The surface that this minibinder covered, on a bacterial CAP domain-containing protein, was formed mainly by two helices. Leucine, valine, tyrosine and methionine side chains made up a hydrophobic patch there, with polar and acidic residues alongside.

Target sequence: MAQQTHDLINVYRLSQELPALTFNNDVANVALEHSRNMAAGRVPFSHDGFDQRMSTLAKKIKFNTAAENVAFNQGYQDPAAIAVEGWLMSTGHLANITSDFDVTGIGVATNEKKGYYFTQIFVKTN

Starting binder: MSLEDIPLDFKFNPEMSEKDREKIKRDTRKIVRFMVKLGYSEESIRRFLREIEEKARSEKSGPYFVFIIASRYLSIEELLELFR

Predicted starting complex, target first:
């Protein structure tokens, strides 16, 4: 599901004549942990802990700027497509998707109620 | 009339910028030509175009919905190939 979400984001970026983002496993693992925390109810559906996630990521990769998108949906046949559509319809989320980043990672977690939590982290390396 | 050349004279939301209108038409033309190449029926292509026009009438901006609607017809692999 994370790969599908990544591919949809890159289809959109390419359609806007923006370069595709490179998927990074360290970024994806940080994103996945946030999605898991939201899915388990350990944190609310939010950006809570964003500075902590960036501090964790900075130990692994060098970057200048970062941004984050989160999504939740439940009861859809294609949760990844619903998440991406929601982001593209939102001015703030769309701004992150279309900004000058080069690396991204996506983590998706589900709960017992088949709710899906998505976290995408974007970074500009160097 | 060739399916590739179906007129794209959509009725746009008046608030939509000319830049967005032109991008919507250009991307829609690319997708229609690709659907013809892949052997999609005229019915499927016309249904796709109706969905694009419905969104074009209601949305103040695009072209984001062109890609989303296209994903209901084309696979991700096909979309990646088309937009490279």
């Amino acid at each position: 599901m994370a790969q599908q979400t990544h591919d949809l984001i890159n289809v959109y970026r390419l359609s806007q004549e923006l370069p595709a983002l490179t998927f990074n496993n360290d970024v994806a693992n940080v994103a996945l942990e946030h999605s898991r925390n939201m899915a388990a109810g350990r944190v609310p559906f939010s950006h809570d802990g964003f500075d902590q996630r960036m501090s964790t990521l900075a130990k692994k990769i060098k970057f200048n700027t970062a941004a984050e998108n989160v999504a939740f949906n439940q009861g859809y046949q294609d949760p990844a497509a619903i998440a991406v559509e929601g982001w593209l319809m939102s001015t703030g989320h769309l701004a992150n998707i279309t900004s000058d980043f080069d690396v991204t990672g996506i983590g998706v977690a589900t709960n017992e109620k088949k709710g899906y939590y998505f976290t995408q982290i974007f970074v500009k390396t160097n | 009339m060739s399916l590739e050349d179906i007129p794209l004279d959509f009725k746009f939301n008046p608030e939509m910028s000319e830049k967005d209108r032109e991008k919507i038409k250009r991307d829609t033309r690319k997708i229609v030509r690709f659907m013809v190449k892949l052997g999609y029926s005229e019915e499927s292509i016309r249904r796709f175009l109706r969905e694009i026009e419905e969104k074009a009438r209601s949305e103040k901006s695009g072209p984001y919905f062109v890609f989303i609607i296209a994903s209901r017809y084309l696979s991700i692999e096909e979309l990646l190939e088309l937009f490279r």

At the start, binder helix 3 laid Tyr64, Phe67 and Ile68 across target residues including Leu8, Val11, Glu85 and Leu88. Binder helix 4 set Ile76, Leu79, Leu80 and Phe83 along the target stretch from Gln4 to Ser15. All structures and binding changes described here were computed predictions, not laboratory measurements. Each mutant was compared with the working design, the best variant up to that point, and only substitutions that improved on it were kept.

## Mutant 1: lysine 23 to glycine

Changing lysine 23 to glycine in binder helix 1 was predicted to be neutral. The lysine had only grazed target Ser15 and Gln16, and glycine made no lasting contact, so there was probably little to lose.

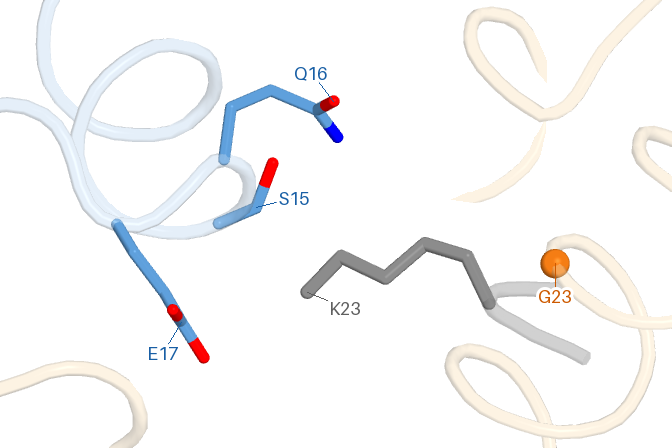
Lysine 23 to glycine, with the old side chain in gray, the new residue in orange and target Ser15, Gln16 and Glu17 in blue. The close-ups each come from a single predicted structure, whose polar contacts are dashed; the text counts only contacts that most of the models share.

## Mutant 2: phenylalanine 67 to isoleucine

The substitution of phenylalanine 67 to isoleucine, in helix 3, greatly outperformed the start in silico and entered the working design. The ring had rested on target Leu8, Val11, Tyr12 and Leu88. Isoleucine met Val11 and Ser15, while binder Leu80 gained contact with target Asn10. A smaller hydrophobic side chain may have let the helices settle more comfortably, suggesting that fit can matter more than breadth of contact.

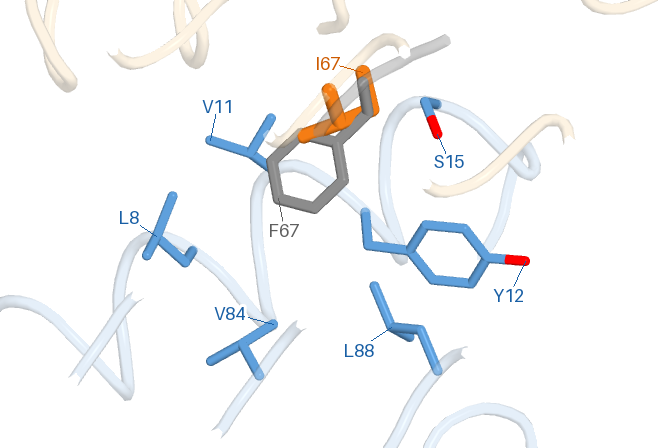
Phenylalanine 67 to isoleucine, with target Leu8, Val11, Tyr12, Ser15 and Leu88.

## Mutant 3: tyrosine 64 to methionine

Tyrosine 64 to methionine, also in helix 3, was predicted to be strongly deleterious. Tyrosine lay against target Glu85, Leu88 and Met89, whereas methionine kept Leu88 and traded the others for Tyr12. A broad ring probably covered this part of the target helix better than a narrow, flexible chain.

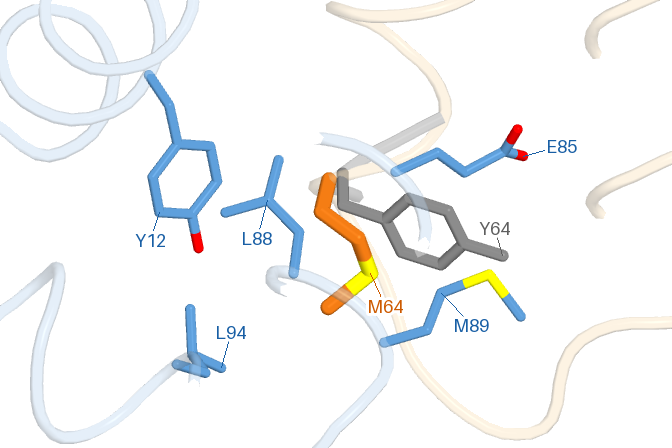
Tyrosine 64 to methionine, beside target Tyr12, Glu85, Leu88 and Met89.

## Mutant 4: serine 44 to threonine

In helix 2, changing serine 44 to threonine made no appreciable difference in silico. Neither residue held a contact with the target, so the added methyl group had no obvious partner there.

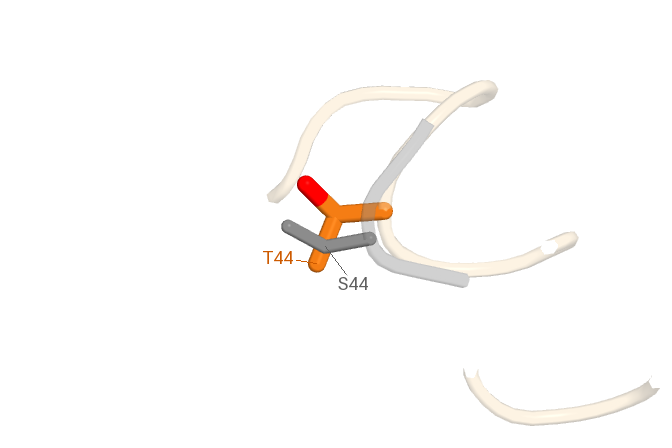
Serine 44 to threonine, with no target residue near enough to be drawn.

## Mutant 5: serine 71 to tyrosine

Serine 71 to tyrosine, in helix 3, was predicted to be beneficial and was carried forward. Serine had scarcely reached target Leu8. Tyrosine packed against Leu8 and Ala81 and formed a hydrogen bond to Gln4. Binder Ile76 also gained contact with target Gln4, although binder Ile68 lost target Val84. The ring apparently filled unused space, offering nonpolar surface together with a polar tip.

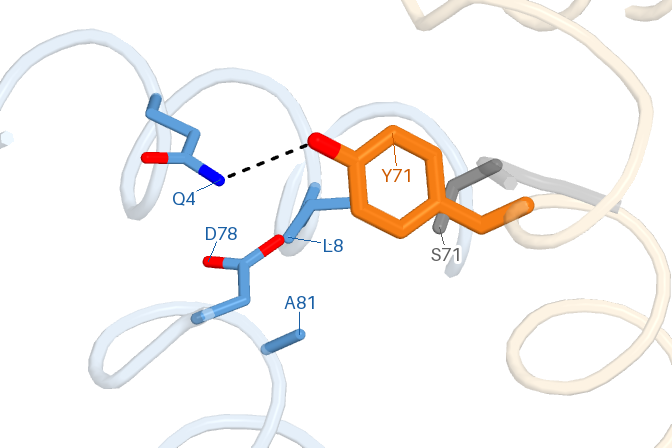
Serine 71 to tyrosine, among target Gln4, Leu8, Asp78 and Ala81.

## Mutant 6: leucine 79 to isoleucine

The mutant with leucine 79 changed to isoleucine, in helix 4, underperformed by a wide margin in silico. Both isomers touched target Val11, but binder Phe83 lost its contact with target Leu14. Isoleucine branches closer to the backbone than leucine does, and that difference in shape may have disturbed the seating of the helix.

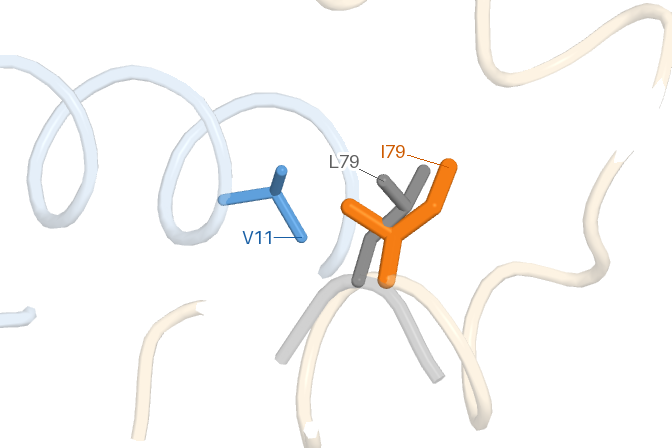
Leucine 79 to isoleucine, next to target Val11.

## Mutant 7: tyrosine 71 to valine

Changing tyrosine 71 to valine was predicted to be deleterious. Valine merely brushed target Leu8, giving up Ala81 and the hydrogen bond to Gln4, and binder Ile76 lost its hold on Leu8. New hydrogen bonds, from binder Arg26 to the target Ser15 backbone and from binder Asp27 to target Gln16, apparently could not make up for the missing ring.

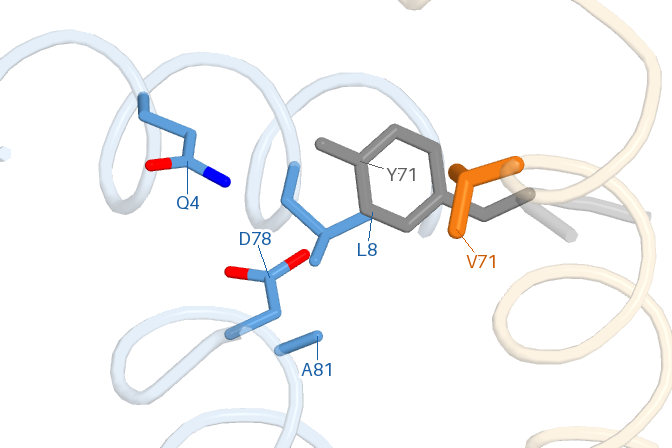
Tyrosine 71 to valine, with target Gln4, Leu8, Asp78 and Ala81.

## Mutant 8: isoleucine 68 to histidine

In helix 3, isoleucine 68 to histidine severely underperformed in silico. Isoleucine had leaned on target Glu85 and Leu88. Histidine stayed against Glu85 and added a hydrogen bond to it, but lost Leu88. Because polar groups must shed water to pair up, the new bond may have been poor compensation for hydrophobic packing.

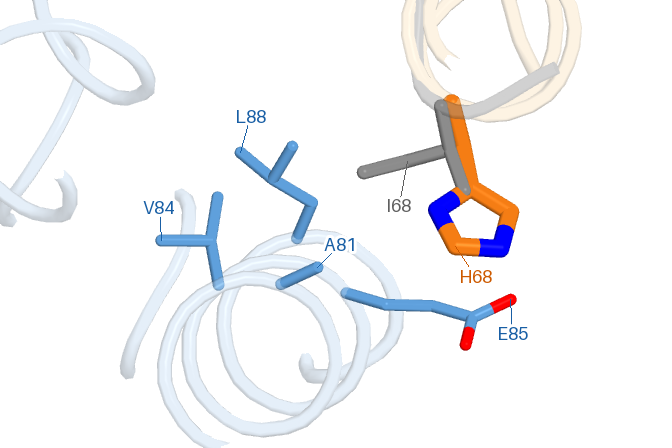
Isoleucine 68 to histidine, facing target Ala81, Val84, Glu85 and Leu88.

## Mutant 9: isoleucine 68 to alanine

Shortening isoleucine 68 to alanine was predicted to be deleterious, though less so than histidine. Alanine retained target Glu85 but no longer reached Leu88, while binder Ile67 picked up target Tyr12. A lone methyl group probably supplied too little nonpolar surface.

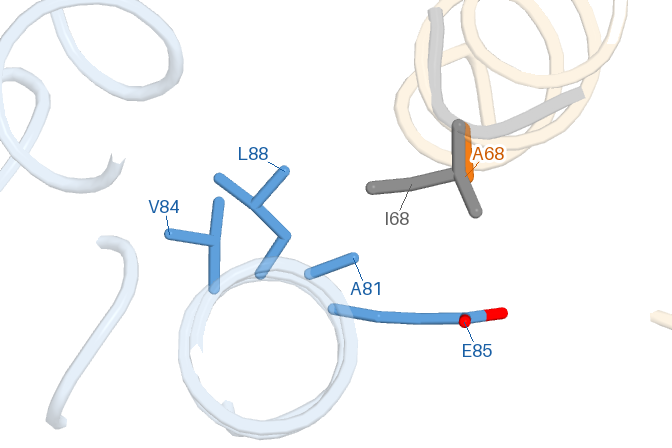
Isoleucine 68 to alanine, beside target Ala81, Val84, Glu85 and Leu88.

## Mutant 10: tyrosine 71 to arginine

With tyrosine 71 changed to arginine, the binder underperformed in silico. Arginine found no stable partner, abandoning target Gln4, Leu8 and Ala81. Elsewhere, binder Arg26 formed a salt bridge with target Glu17, and binder Ile67 exchanged target Ser15 for Tyr12. Length alone seemed insufficient at position 71, where a charged group was a poor match for leucine and alanine.

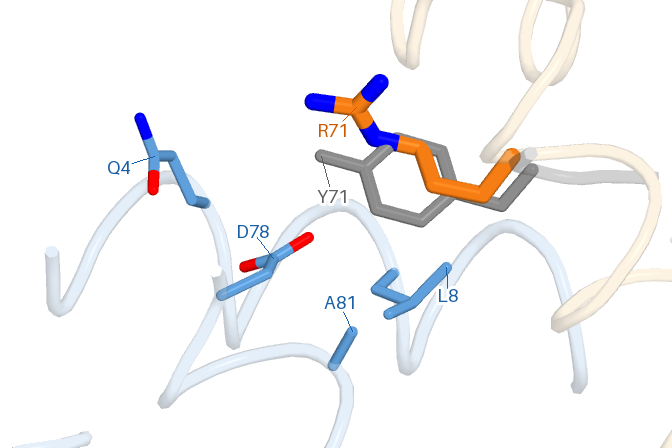
Tyrosine 71 to arginine, near target Gln4, Leu8, Asp78 and Ala81.

## Mutant 11: phenylalanine 83 to tyrosine

Phenylalanine 83 to tyrosine, in helix 4, was predicted to be neutral and was not kept. The ring remained on target Leu14 and Ser15 and also reached Val11, while binder Asp27 gained a hydrogen bond to target Gln16. Either aromatic residue appeared adequate, and the extra contacts brought no clear advantage.

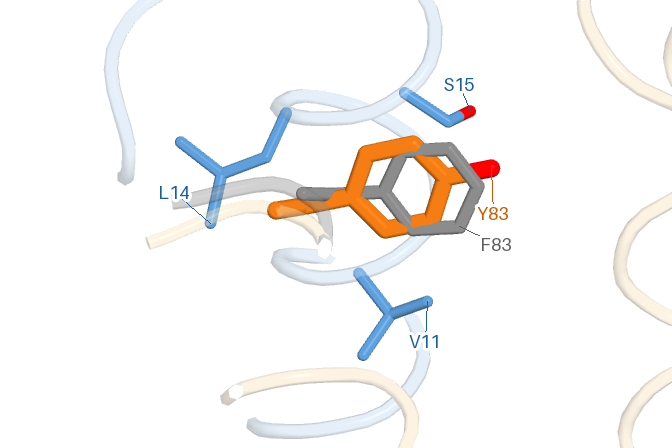
Phenylalanine 83 to tyrosine, with target Val11, Leu14 and Ser15.

## Mutant 12: isoleucine 67 to asparagine

A deleterious effect was predicted for isoleucine 67 to asparagine. Asparagine kept target Val11 and replaced the packing against Ser15 with a hydrogen bond, and binder Phe83 gained contact with Val11. The two side chains are broadly similar in size, so the likely cost was placing a polar amide against the nonpolar valine.

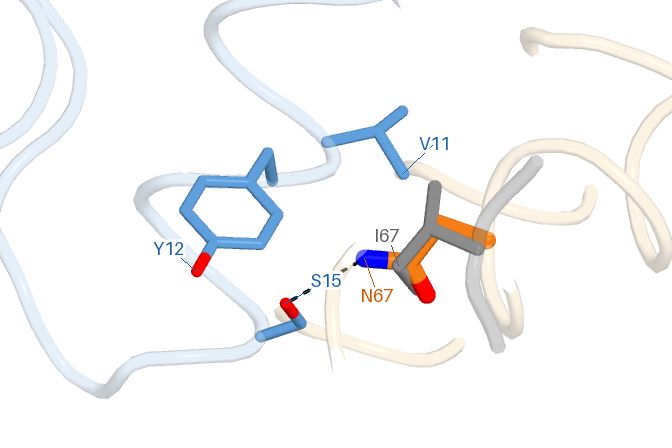
Isoleucine 67 to asparagine, alongside target Val11, Tyr12 and Ser15.

## Mutant 13: isoleucine 68 to valine

Isoleucine 68 to valine performed about level with the working design in silico, so isoleucine stayed. Valine held target Glu85 and lost Leu88, while binder Ile67 gained target Tyr12 and binder Asp27 hydrogen-bonded to target Gln16. Alanine had also lost Leu88 yet fared worse, so that contact alone did not explain the ranking. Valine's greater hydrophobic bulk may have helped.

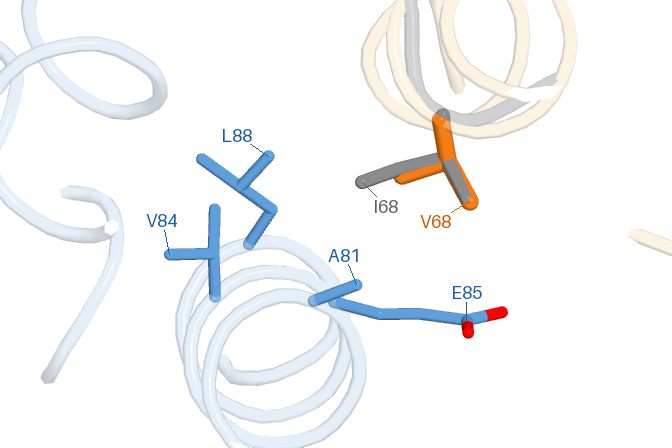
Isoleucine 68 to valine, opposite target Ala81, Val84, Glu85 and Leu88.

## Mutant 14: isoleucine 68 to methionine

The isoleucine 68 to methionine mutant outperformed the working design in silico and took its place. Methionine preserved the contacts with target Glu85 and Leu88 and extended to Ala81. Its longer, flexible chain probably followed the target helix further while remaining nonpolar.

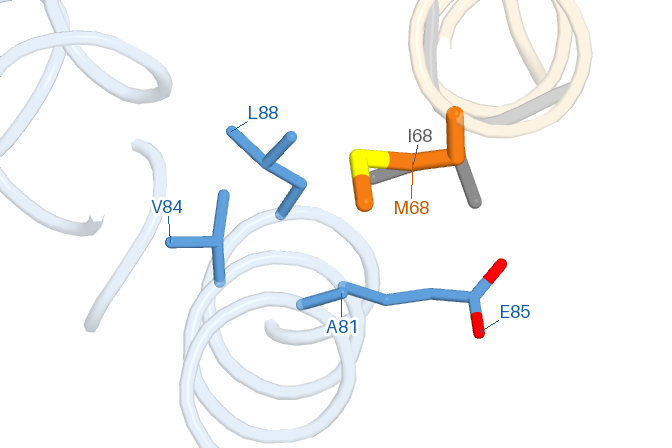
Isoleucine 68 to methionine, with target Ala81, Val84, Glu85 and Leu88.

## Mutant 15: leucine 79 to valine

Changing leucine 79 to valine was predicted to be highly deleterious. Contact with target Val11 persisted, but binder Ile76 lost target Gln4, and the hydrogen bond from binder Lys23 moved from target Gln16 to the Ser15 backbone. Like isoleucine, valine branches next to the backbone, and it too may have shifted helix 4.

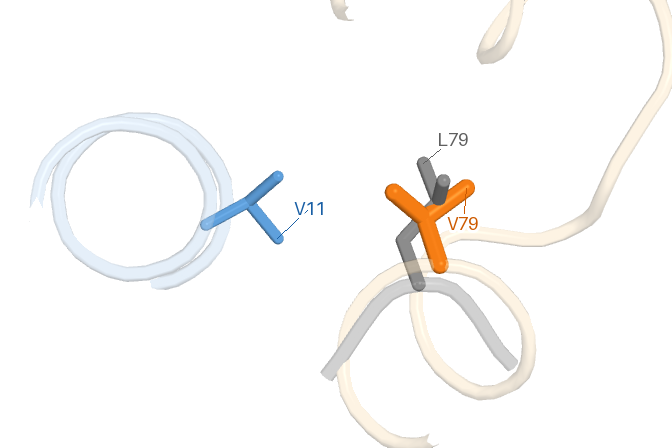
Leucine 79 to valine, beside target Val11.

## Mutant 16: leucine 79 to serine

Leucine 79 to serine also heavily underperformed in silico. Serine still touched target Val11, but binder Ile67 moved off that residue and gained target Tyr12. Since every residue tried at position 79 reached Val11, the direct contact did not account for the losses. Leucine's particular size and shape may have supported the surrounding packing.

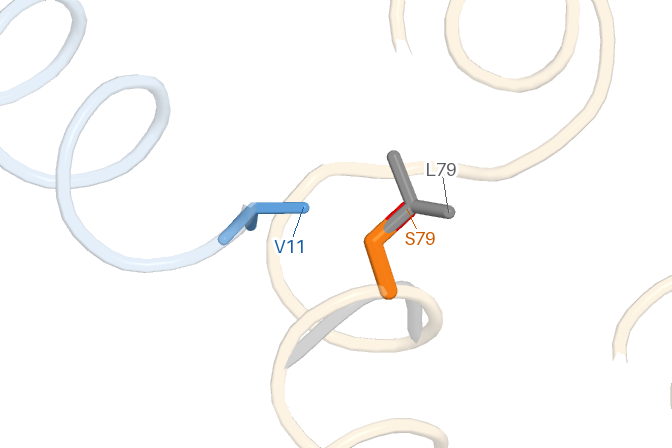
Leucine 79 to serine, with target Val11.

## Mutant 17: tyrosine 71 to methionine

The substitution of tyrosine 71 to methionine was predicted to be deleterious. Methionine kept target Leu8 but lost Ala81 and the hydrogen bond to Gln4, and binder Ile76 also parted from Gln4. A hydrophobic chain seemed to reproduce only part of what tyrosine offered.

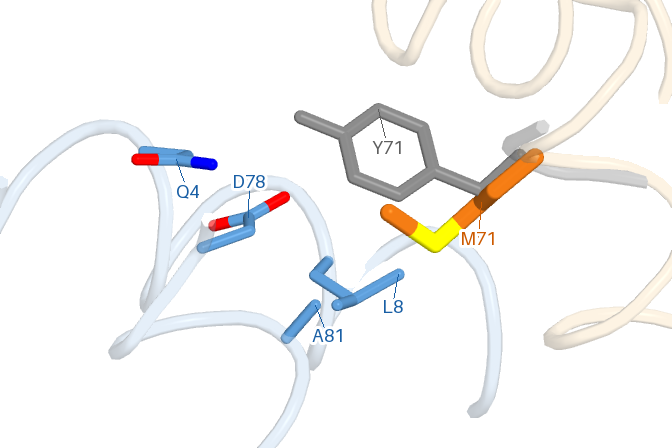
Tyrosine 71 to methionine, among target Gln4, Leu8, Asp78 and Ala81.

## The final design and the target's preferences

The best design combined phenylalanine 67 to isoleucine, isoleucine 68 to methionine and serine 71 to tyrosine. It far outperformed the start in silico, and its interface was predicted with confidence.

Final binder: MSLEDIPLDFKFNPEMSEKDREKIKRDTRKIVRFMVKLGYSEESIRRFLREIEEKARSEKSGPYFVIMIAYRYLSIEELLELFR

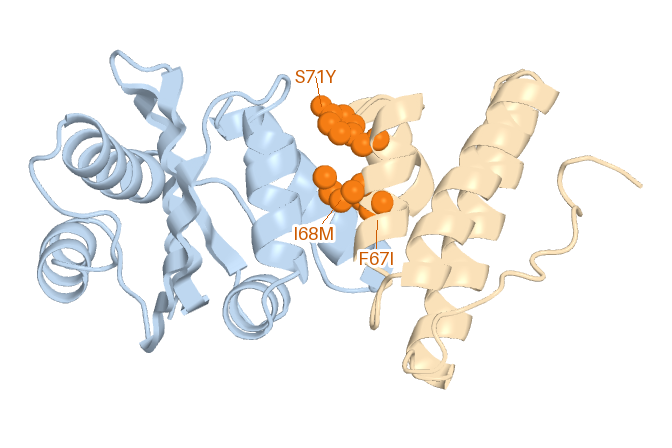
The final complex, with the target in pale blue, the binder in pale orange and the side chains that differ from the start as orange spheres.

On binder helix 3, the predictions favored tyrosine over methionine at position 64, against target Glu85, Leu88 and Met89. Position 67 suited compact, nonpolar isoleucine against target Val11 and Ser15. Position 68 did best with methionine spanning target Ala81 to Leu88, followed by isoleucine or valine. Position 71 favored tyrosine, which both covered target Leu8 and Ala81 and hydrogen-bonded to Gln4.

On helix 4, the predictions strongly favored leucine at position 79, over target Val11, and accepted phenylalanine or tyrosine at position 83, over target Leu14 and Ser15. Binder Ile76 and Leu80 completed this face but were never varied. On helix 1, Lys23 and Asp27 hydrogen-bonded to target Gln16 in the final model, though nothing showed those bonds to be essential.

The choices to avoid, according to the predictions, were phenylalanine or asparagine at 67, histidine or alanine at 68, small, charged or purely aliphatic residues at 71, and even close relatives of leucine at 79. Overall they favored closely fitted hydrophobic packing, with hydrogen bonds that added to that packing instead of replacing it.